# Minibinder designs against a methyltransferase domain

The target is a methyltransferase domain from Actinomycetes.

Target sequence: MTGVDIDPELIDEARRVCPEATWVTADLVDLPQALGIESDAGEDGFELIVCAGNVMGFLARSTRKPVLENFRKVLAPGGRAVIGYGSGPGRDYAFAQFLEDAREVGLNVDSTFSSWDLRPFAEGSEFIVAVLSR

Starting binder sequence: SSREEILKKAFKFLSSLNPNSLLIFDFDSDEYDDKTLKKIIIAIKYLVNGKLSEEDQKEFEKLFKE

Predicted complex (target, then binder):
Amino acid sequence: MTGVDIDPELIDEARRVCPEATWVTADLVDLPQALGIESDAGEDGFELIVCAGNVMGFLARSTRKPVLENFRKVLAPGGRAVIGYGSGPGRDYAFAQFLEDAREVGLNVDSTFSSWDLRPFAEGSEFIVAVLSR
Amino acid sequence: SSREEILKKAFKFLSSLNPNSLLIFDFDSDEYDDKTLKKIIIAIKYLVNGKLSEEDQKEFEKLFKE
């Protein structure tokens, strides 16, 4: 199991708490390189990505599709990404744009929900939980 | 509980669910109290396995009453 965050202090704390896991300090735009993946992980990729804590909502606009493409690259064939984020101040990544960007980089949108309670997703939702697949 | 306890629970959960998991997580978020973490863990179990154990289903129902 692997964890990634851009903040080295959070990664240092994670290493103390769970030393048996692999911890990597990296920007998500560098995710394949940080994991030693040159182009595409193939069958050695991750079977599951969990991206929580509103990370997608805080991405700079220019990094949105590159990060989603990086998720695709590090996923194994048939692997899934479960992504949750909400709207709010400083989090202006529209959910429809997020889903379109995911499709454009070659990910399937398998399911969407408006909350971790797995309620239906609709226009006007303030949160999204999306299940994407490669 | 402390942020360290939340991290331990999340990592033990993800490792037991799928050892080939990648976690991307904003550990500074105040939104990750114990109730929210439990909801996320149960939601992921359901989404990945297509079902919940009896114990997890009872916990899921309890969390949604509140």

Every structure and every effect on binding described here comes from computation, not experiment.

1. For F to A at position 25 and L to I at position 47 of the binder, the model expects binding to rise. In the loop after the binder's strand, F25 rests on target A52, whereas A25 forms a backbone hydrogen bond with target V4. In helix 2, I47 trades target F113 for V82 and keeps L118, V131 and a hydrogen bond to R80. Removing the ring may let the strand pair further along the target, but neither mutation is tested alone. Both enter the working design.

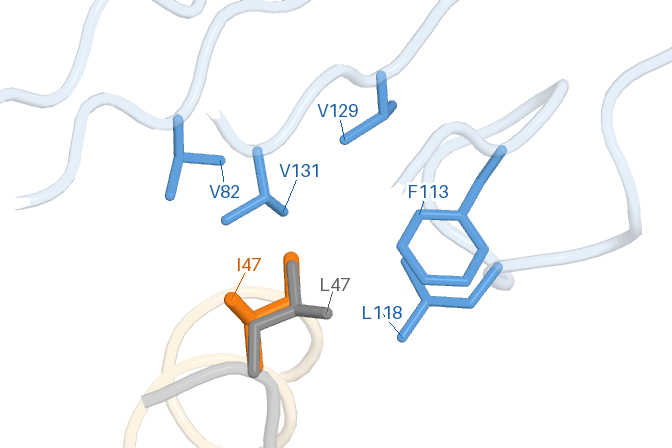
L to I at position 47 beside target V82, F113, L118 and V131, with the old side chain gray, the new one orange and target residues blue. Only one of the repeated predictions is pictured each time, with dashes for its possible hydrogen bonds; a bond that most other predictions lack is treated as absent in the text.

2. The design with S to E at position 21 and D to E at position 28 is predicted to bind on par with the working design. At the start of the strand, E21 shifts its backbone pairing from target T2 to E47 and L48. In the loop, E28 reaches target L10, where D28 has no lasting partner. Each glutamate also approaches a target acid, E47 and E13 respectively, so repulsion may cancel the added contact. Neither is kept.

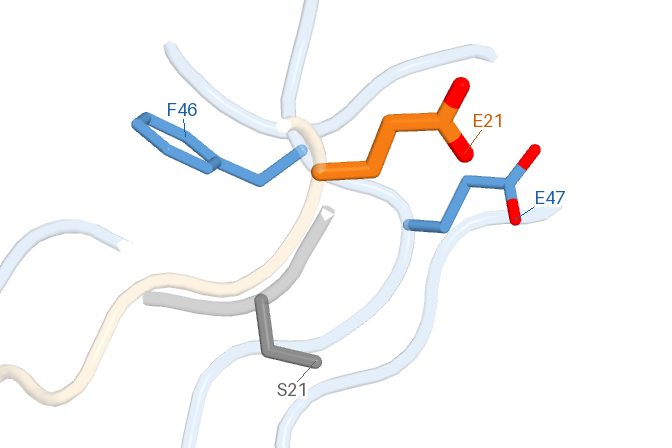
S to E at position 21 near target F46 and E47, with the old binder overlaid on the new pose.

3. Changing L to K at position 23 and A to M at position 25 is expected to weaken the complex. The strand's L23 lies against target M1 and V50; K23 keeps its backbone bonds and V50 but loses M1. M25 adds contact with target D5 and W23. A charge in a nonpolar site is a plausible cost, though the extra bulk at position 25 could also matter. Both are dropped.

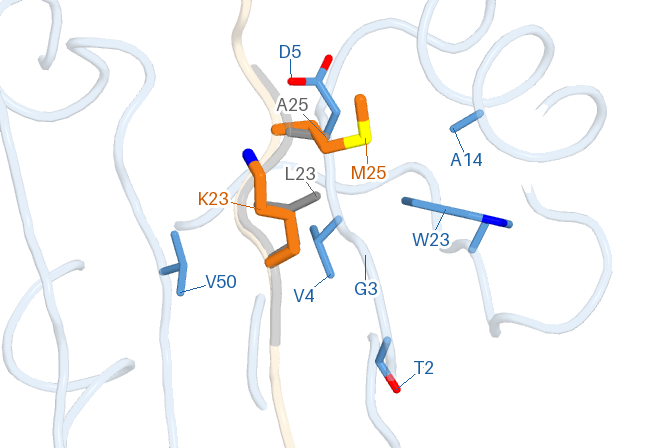
L to K at position 23 and A to M at position 25, among target T2, V4, D5, W23 and V50.

4. For L to H at position 23 with I to F at position 24, the computed verdict is a loss. H23 replaces nonpolar contact with target V50 by a hydrogen bond to its backbone. F24 still meets target L28, C51 and F71 and adds V4 and V50, but loses its backbone bond to V50. The strand may accommodate rings less well than aliphatic side chains, and the working design stands.

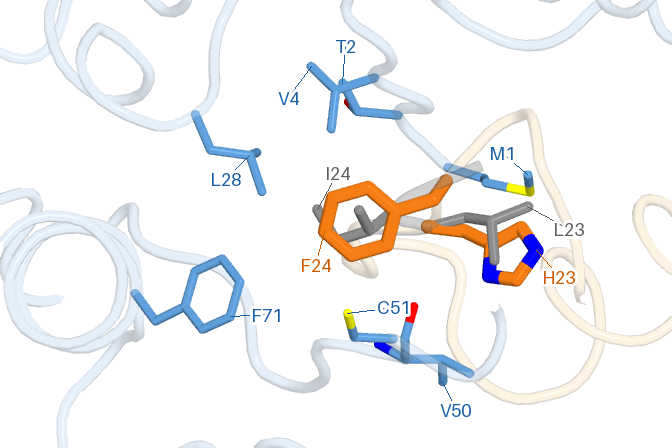
L to H at position 23 and I to F at position 24, with target M1, V4, L28, V50, C51 and F71.

5. S to N at position 29 has no clear predicted effect on binding. This loop serine has no regular partner, while the longer asparagine hydrogen bonds to the backbone of target G53. A polar bond in a loop may gain little over bonding to water, and binder L14 meanwhile loses target V50. S29 stays.

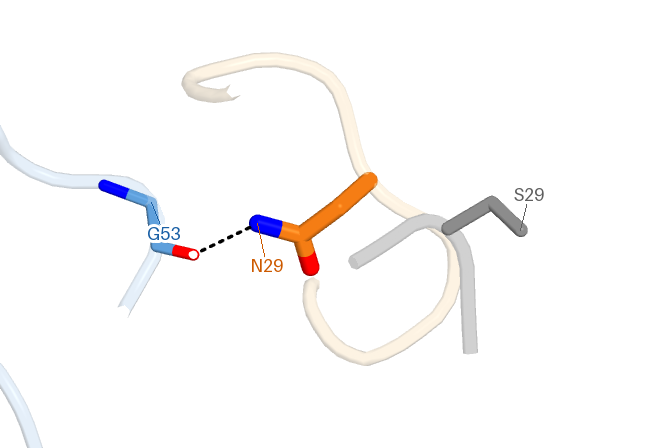
S to N at position 29 beside target G53.

6. For L to M at position 14, the model expects binding to hold. From helix 1, both side chains lie against target M1 and V50. They are nonpolar and similar in size, which probably makes them interchangeable on this patch. The working design retains L14.

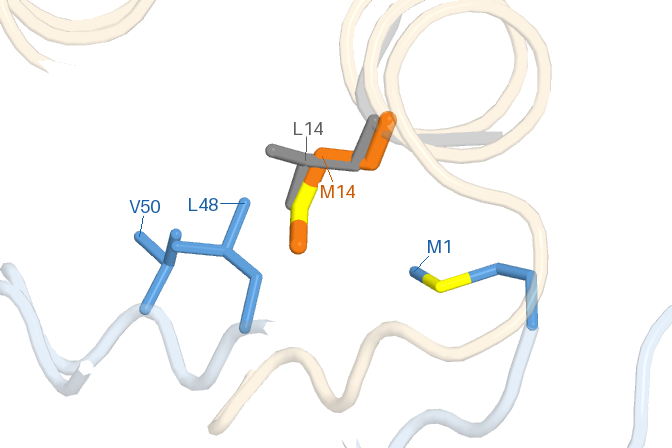
L to M at position 14 with target M1, L48 and V50.

7. The design with E to L at position 4 and L to N at position 23 is predicted to bind more weakly than the working design. In helix 1, L4 removes a negative charge near target E13, but gives up the salt bridge to target R16 and contact with V17. N23 preserves the strand's backbone bonds while losing target V50. Either the missing salt bridge or a polar amide in a nonpolar site could be responsible. Neither mutation is kept.

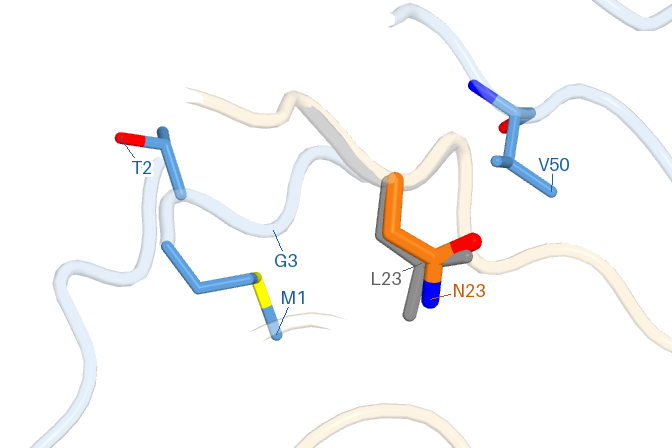
L to N at position 23 with target M1, T2, G3 and V50.

8. I to M at position 40 is expected to strengthen the complex. In helix 2, I40 touches target A52 and W116, while M40 touches only W116, so its own contacts do not explain the gain. Nearby, binder Y32 gains a hydrogen bond to target W116 and binder K39 settles against target D117. The flexible, unbranched methionine may let these neighbours fit better. M40 joins the working design.

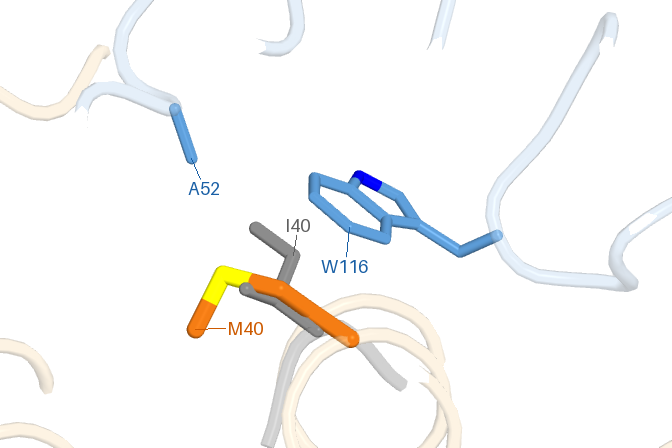
I to M at position 40 beside target A52 and W116.

9. For N to K at position 20 with L to V at position 23, the computed verdict is a large loss. In the loop before the strand, K20 loses a hydrogen bond to target G45 but pairs its backbone with target L48 as well as E47. V23 keeps target M1 and its backbone bonds but no longer reaches V50. Valine generally suits strands, so any cost from it probably reflects its shorter reach. Both mutations are set aside.

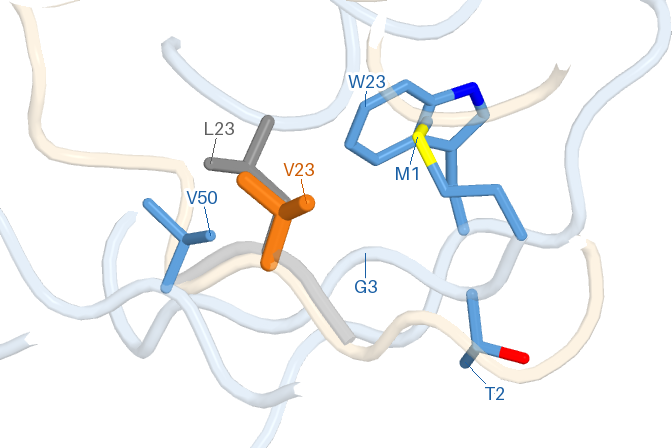
L to V at position 23 with target M1, T2, W23 and V50.

10. D to L at position 28 is predicted to be unfavorable. The loop aspartate only grazes target G53 and N54, and leucine finds no stable partner. Elsewhere, binder R3 and L7 lose target L10, and binder L14 loses V50. The local contacts explain little, though aspartate may help shape the loop. D28 stays.

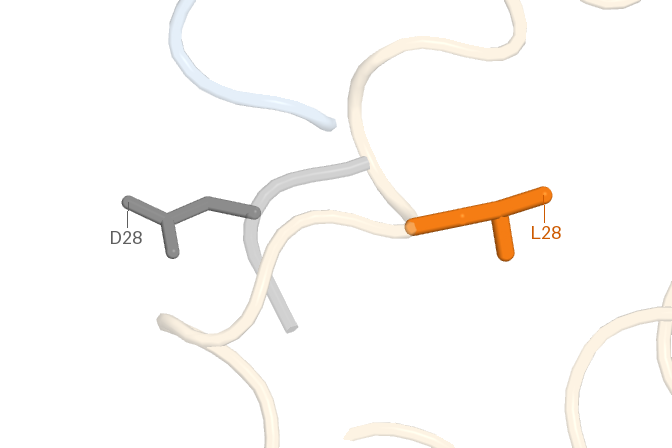
D to L at position 28, with the old binder overlaid on the new pose and no target residue near enough to draw.

11. For L to K at position 22 and I back to L at position 47, the model expects binding to fall. The strand's L22 nests among target T2, V4, L31, F46 and I49. K22 leaves that cluster to lie on target L48, and its backbone pairing moves from L48 and V50 to T2. L47 recovers its starting contacts. Lysine probably suits the nonpolar pocket poorly, although the reversion may contribute. L22 and I47 remain.

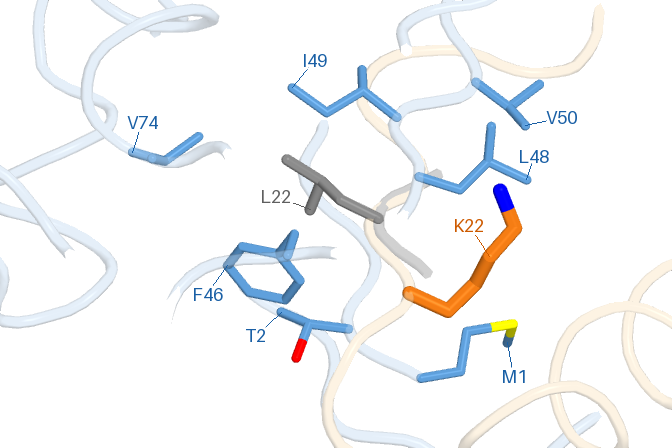
L to K at position 22 among target T2, F46, L48, I49 and V50.

12. The design with I to R at position 24 and V to I at position 48 is predicted to bind far more weakly than the working design. R24 gains a salt bridge to target D5 and contact with V55, but loses F71. In helix 2, I48 still touches target L48 but loses the hydrogen bond to R80. The salt bridge may not repay placing a charge among nonpolar residues, though the two effects cannot be separated. Neither is kept.

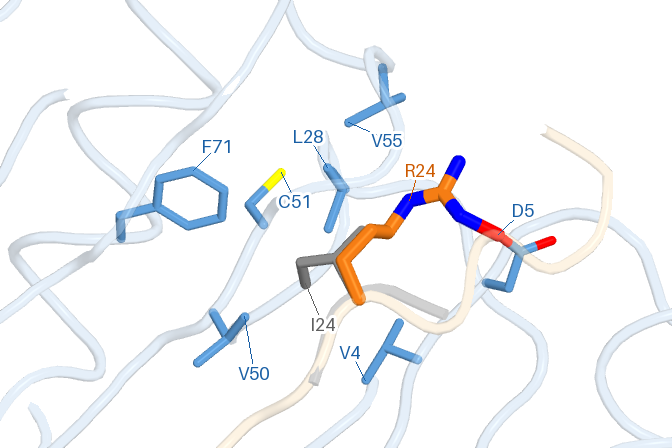
I to R at position 24 with target D5, L28, C51, V55 and F71.

13. Changing N to K at position 20 and F to K at position 64 is expected to strengthen the complex. K20 keeps its backbone bond to target E47 and loses the bond to G45. In helix 3, K64 lies on target D117 as the phenylalanine does, while binder F60 gains target L118 and binder E4 regains its salt bridge to R16. Both lysines sit by target acids, so general charge attraction may help, although neither forms a salt bridge. Both enter the working design. K20 also appears in design 9, which makes V23 the likelier cause of that loss.

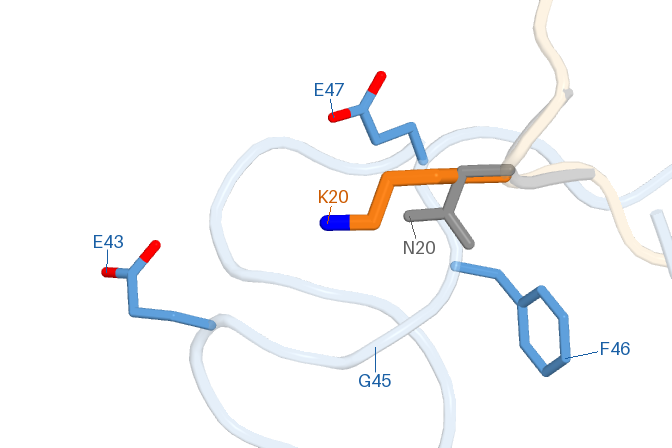
N to K at position 20 beside target E43, G45, F46 and E47.

14. For D to G at position 26, the computed verdict is a large loss. Glycine removes a like-charge pairing between the binder loop and target D5 and adds a backbone bond to V4. However, the binder shifts on the target, and its R3, E4 and L7 lose contacts with target L10 and E13. Glycine's flexibility may undo a loop shape that positions the rest of the binder. D26 stays.

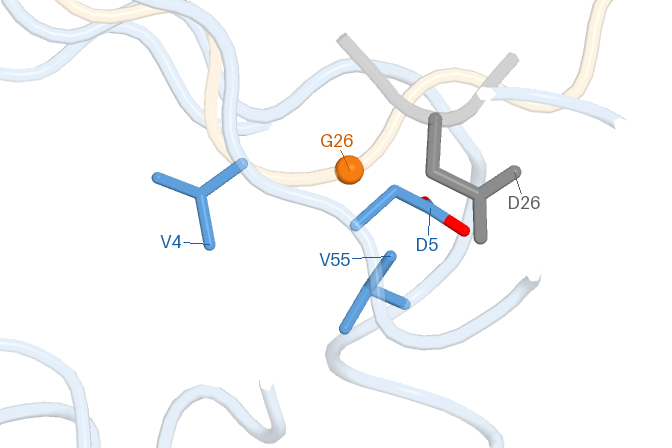
D to G at position 26 near target V4, D5 and V55, with the old binder overlaid on the new pose.

15. F to M at position 11 with L to P at position 23 is predicted to be strongly unfavorable. In helix 1, M11 keeps target M1 and C18 and trades A21 for W23. P23 gains target G3 and W23 but loses V50 and the backbone bond to T2. Proline has no amide hydrogen for strand pairing, making it the likelier cause, though it is not tested alone. Both are dropped.

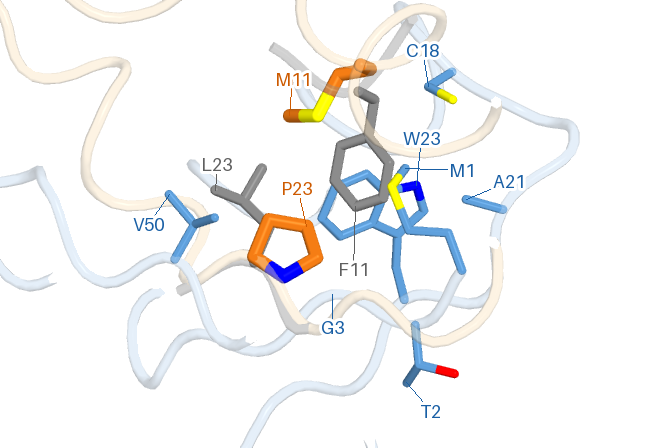
F to M at position 11 and L to P at position 23, with target M1, T2, C18, A21, W23 and V50.

16. For K to R at position 20, the model expects binding to fall. Arginine keeps the contacts with target E47 and adds hydrogen bonds to the backbone of target E43, D44 and G45, so the local picture does not explain the result. The cost may lie in helix 1, where binder R3 and L7 lose target L10 and binder E4 loses its salt bridge to R16. K20 stays.

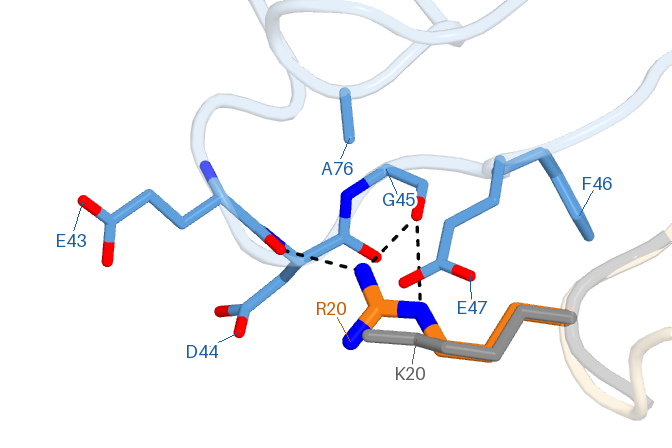
K to R at position 20 beside target E43, D44, G45 and E47.

17. The design with N to V at position 18 and S to A at position 21 is predicted to bind more weakly than the working design. In the loop, V18 touches target E47 and L48 but cannot replace asparagine's hydrogen bond to E47. A21 keeps its backbone bond to target T2 but loses M1. These small polar residues may help seat the start of the strand, and both are retained.

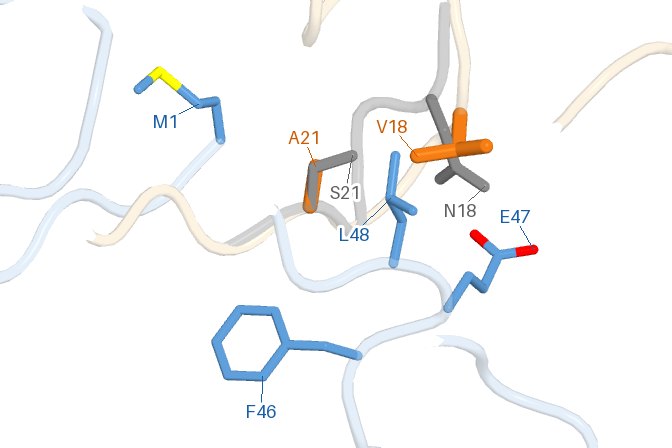
N to V at position 18 and S to A at position 21, with target M1, F46, E47 and L48.

18. L to E at position 17 is expected to leave binding about unchanged. At the end of helix 1, leucine only brushes target L48, and glutamate makes no lasting contact. The position seems peripheral enough to accept a charge. Binder R3 and L7 lose target L10 here too, so that change alone is a weak explanation for earlier losses. L17 stays.

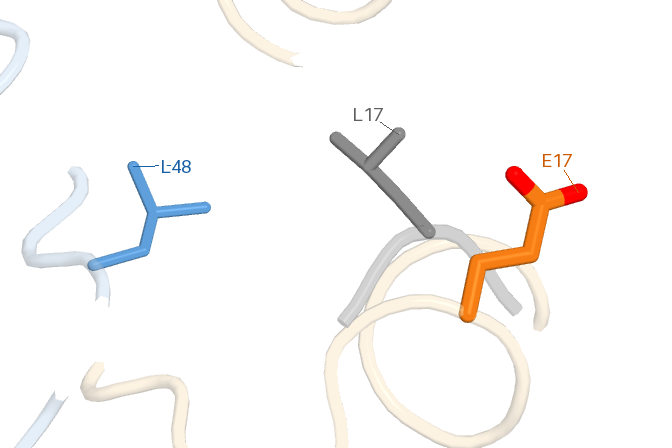
L to E at position 17 near target L48.

The best design overall is design 13, which is predicted to bind far better than the starting binder. It carries N to K at position 20, F to A at position 25, I to M at position 40, L to I at position 47 and F to K at position 64.

Final binder sequence: SSREEILKKAFKFLSSLNPKSLLIADFDSDEYDDKTLKKMIIAIKYIVNGKLSEEDQKEFEKLKKE

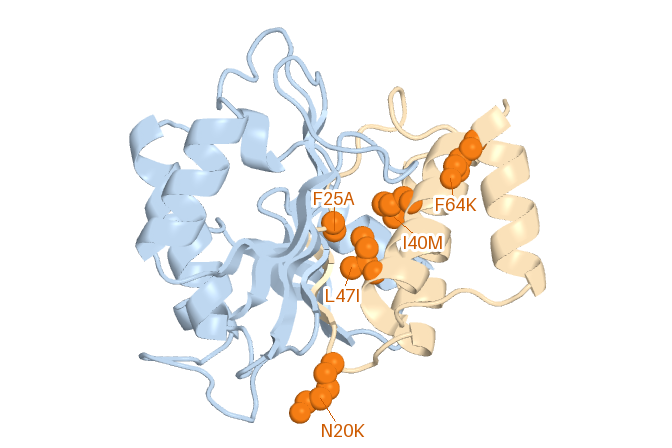
The whole final complex, with the target pale blue, the binder pale orange and side chains that differ from the start as orange spheres.

The predictions favor a binder whose strand pairs with target T2 and V4 on one side and L48 and V50 on the other, anchored by aliphatic side chains. Binder L22 fills the pocket by target F46 and I49, binder L23 spans target M1 and V50, and binder I24 meets target L28, C51 and F71. Every design altering one of these fares worse, although each carries a second mutation. Charges at all three positions, a ring at 24, and polar, shorter or proline residues at 23 look best avoided.

Around the strand, the predictions favor polar N18 and S21, lysine over arginine at 20, a small residue at 25, and aspartate over glycine at 26 and over leucine at 28. In the helices, they favor binder M40 against target W116, binder I47 by target V82 and V131, and binder K64 near target D117. Of the retained mutations, only M40 shows a gain by itself. Binder positions 14, 17 and 29 tolerate the substitutions tried, and extra hydrogen bonds from the loops do not by themselves improve predicted binding.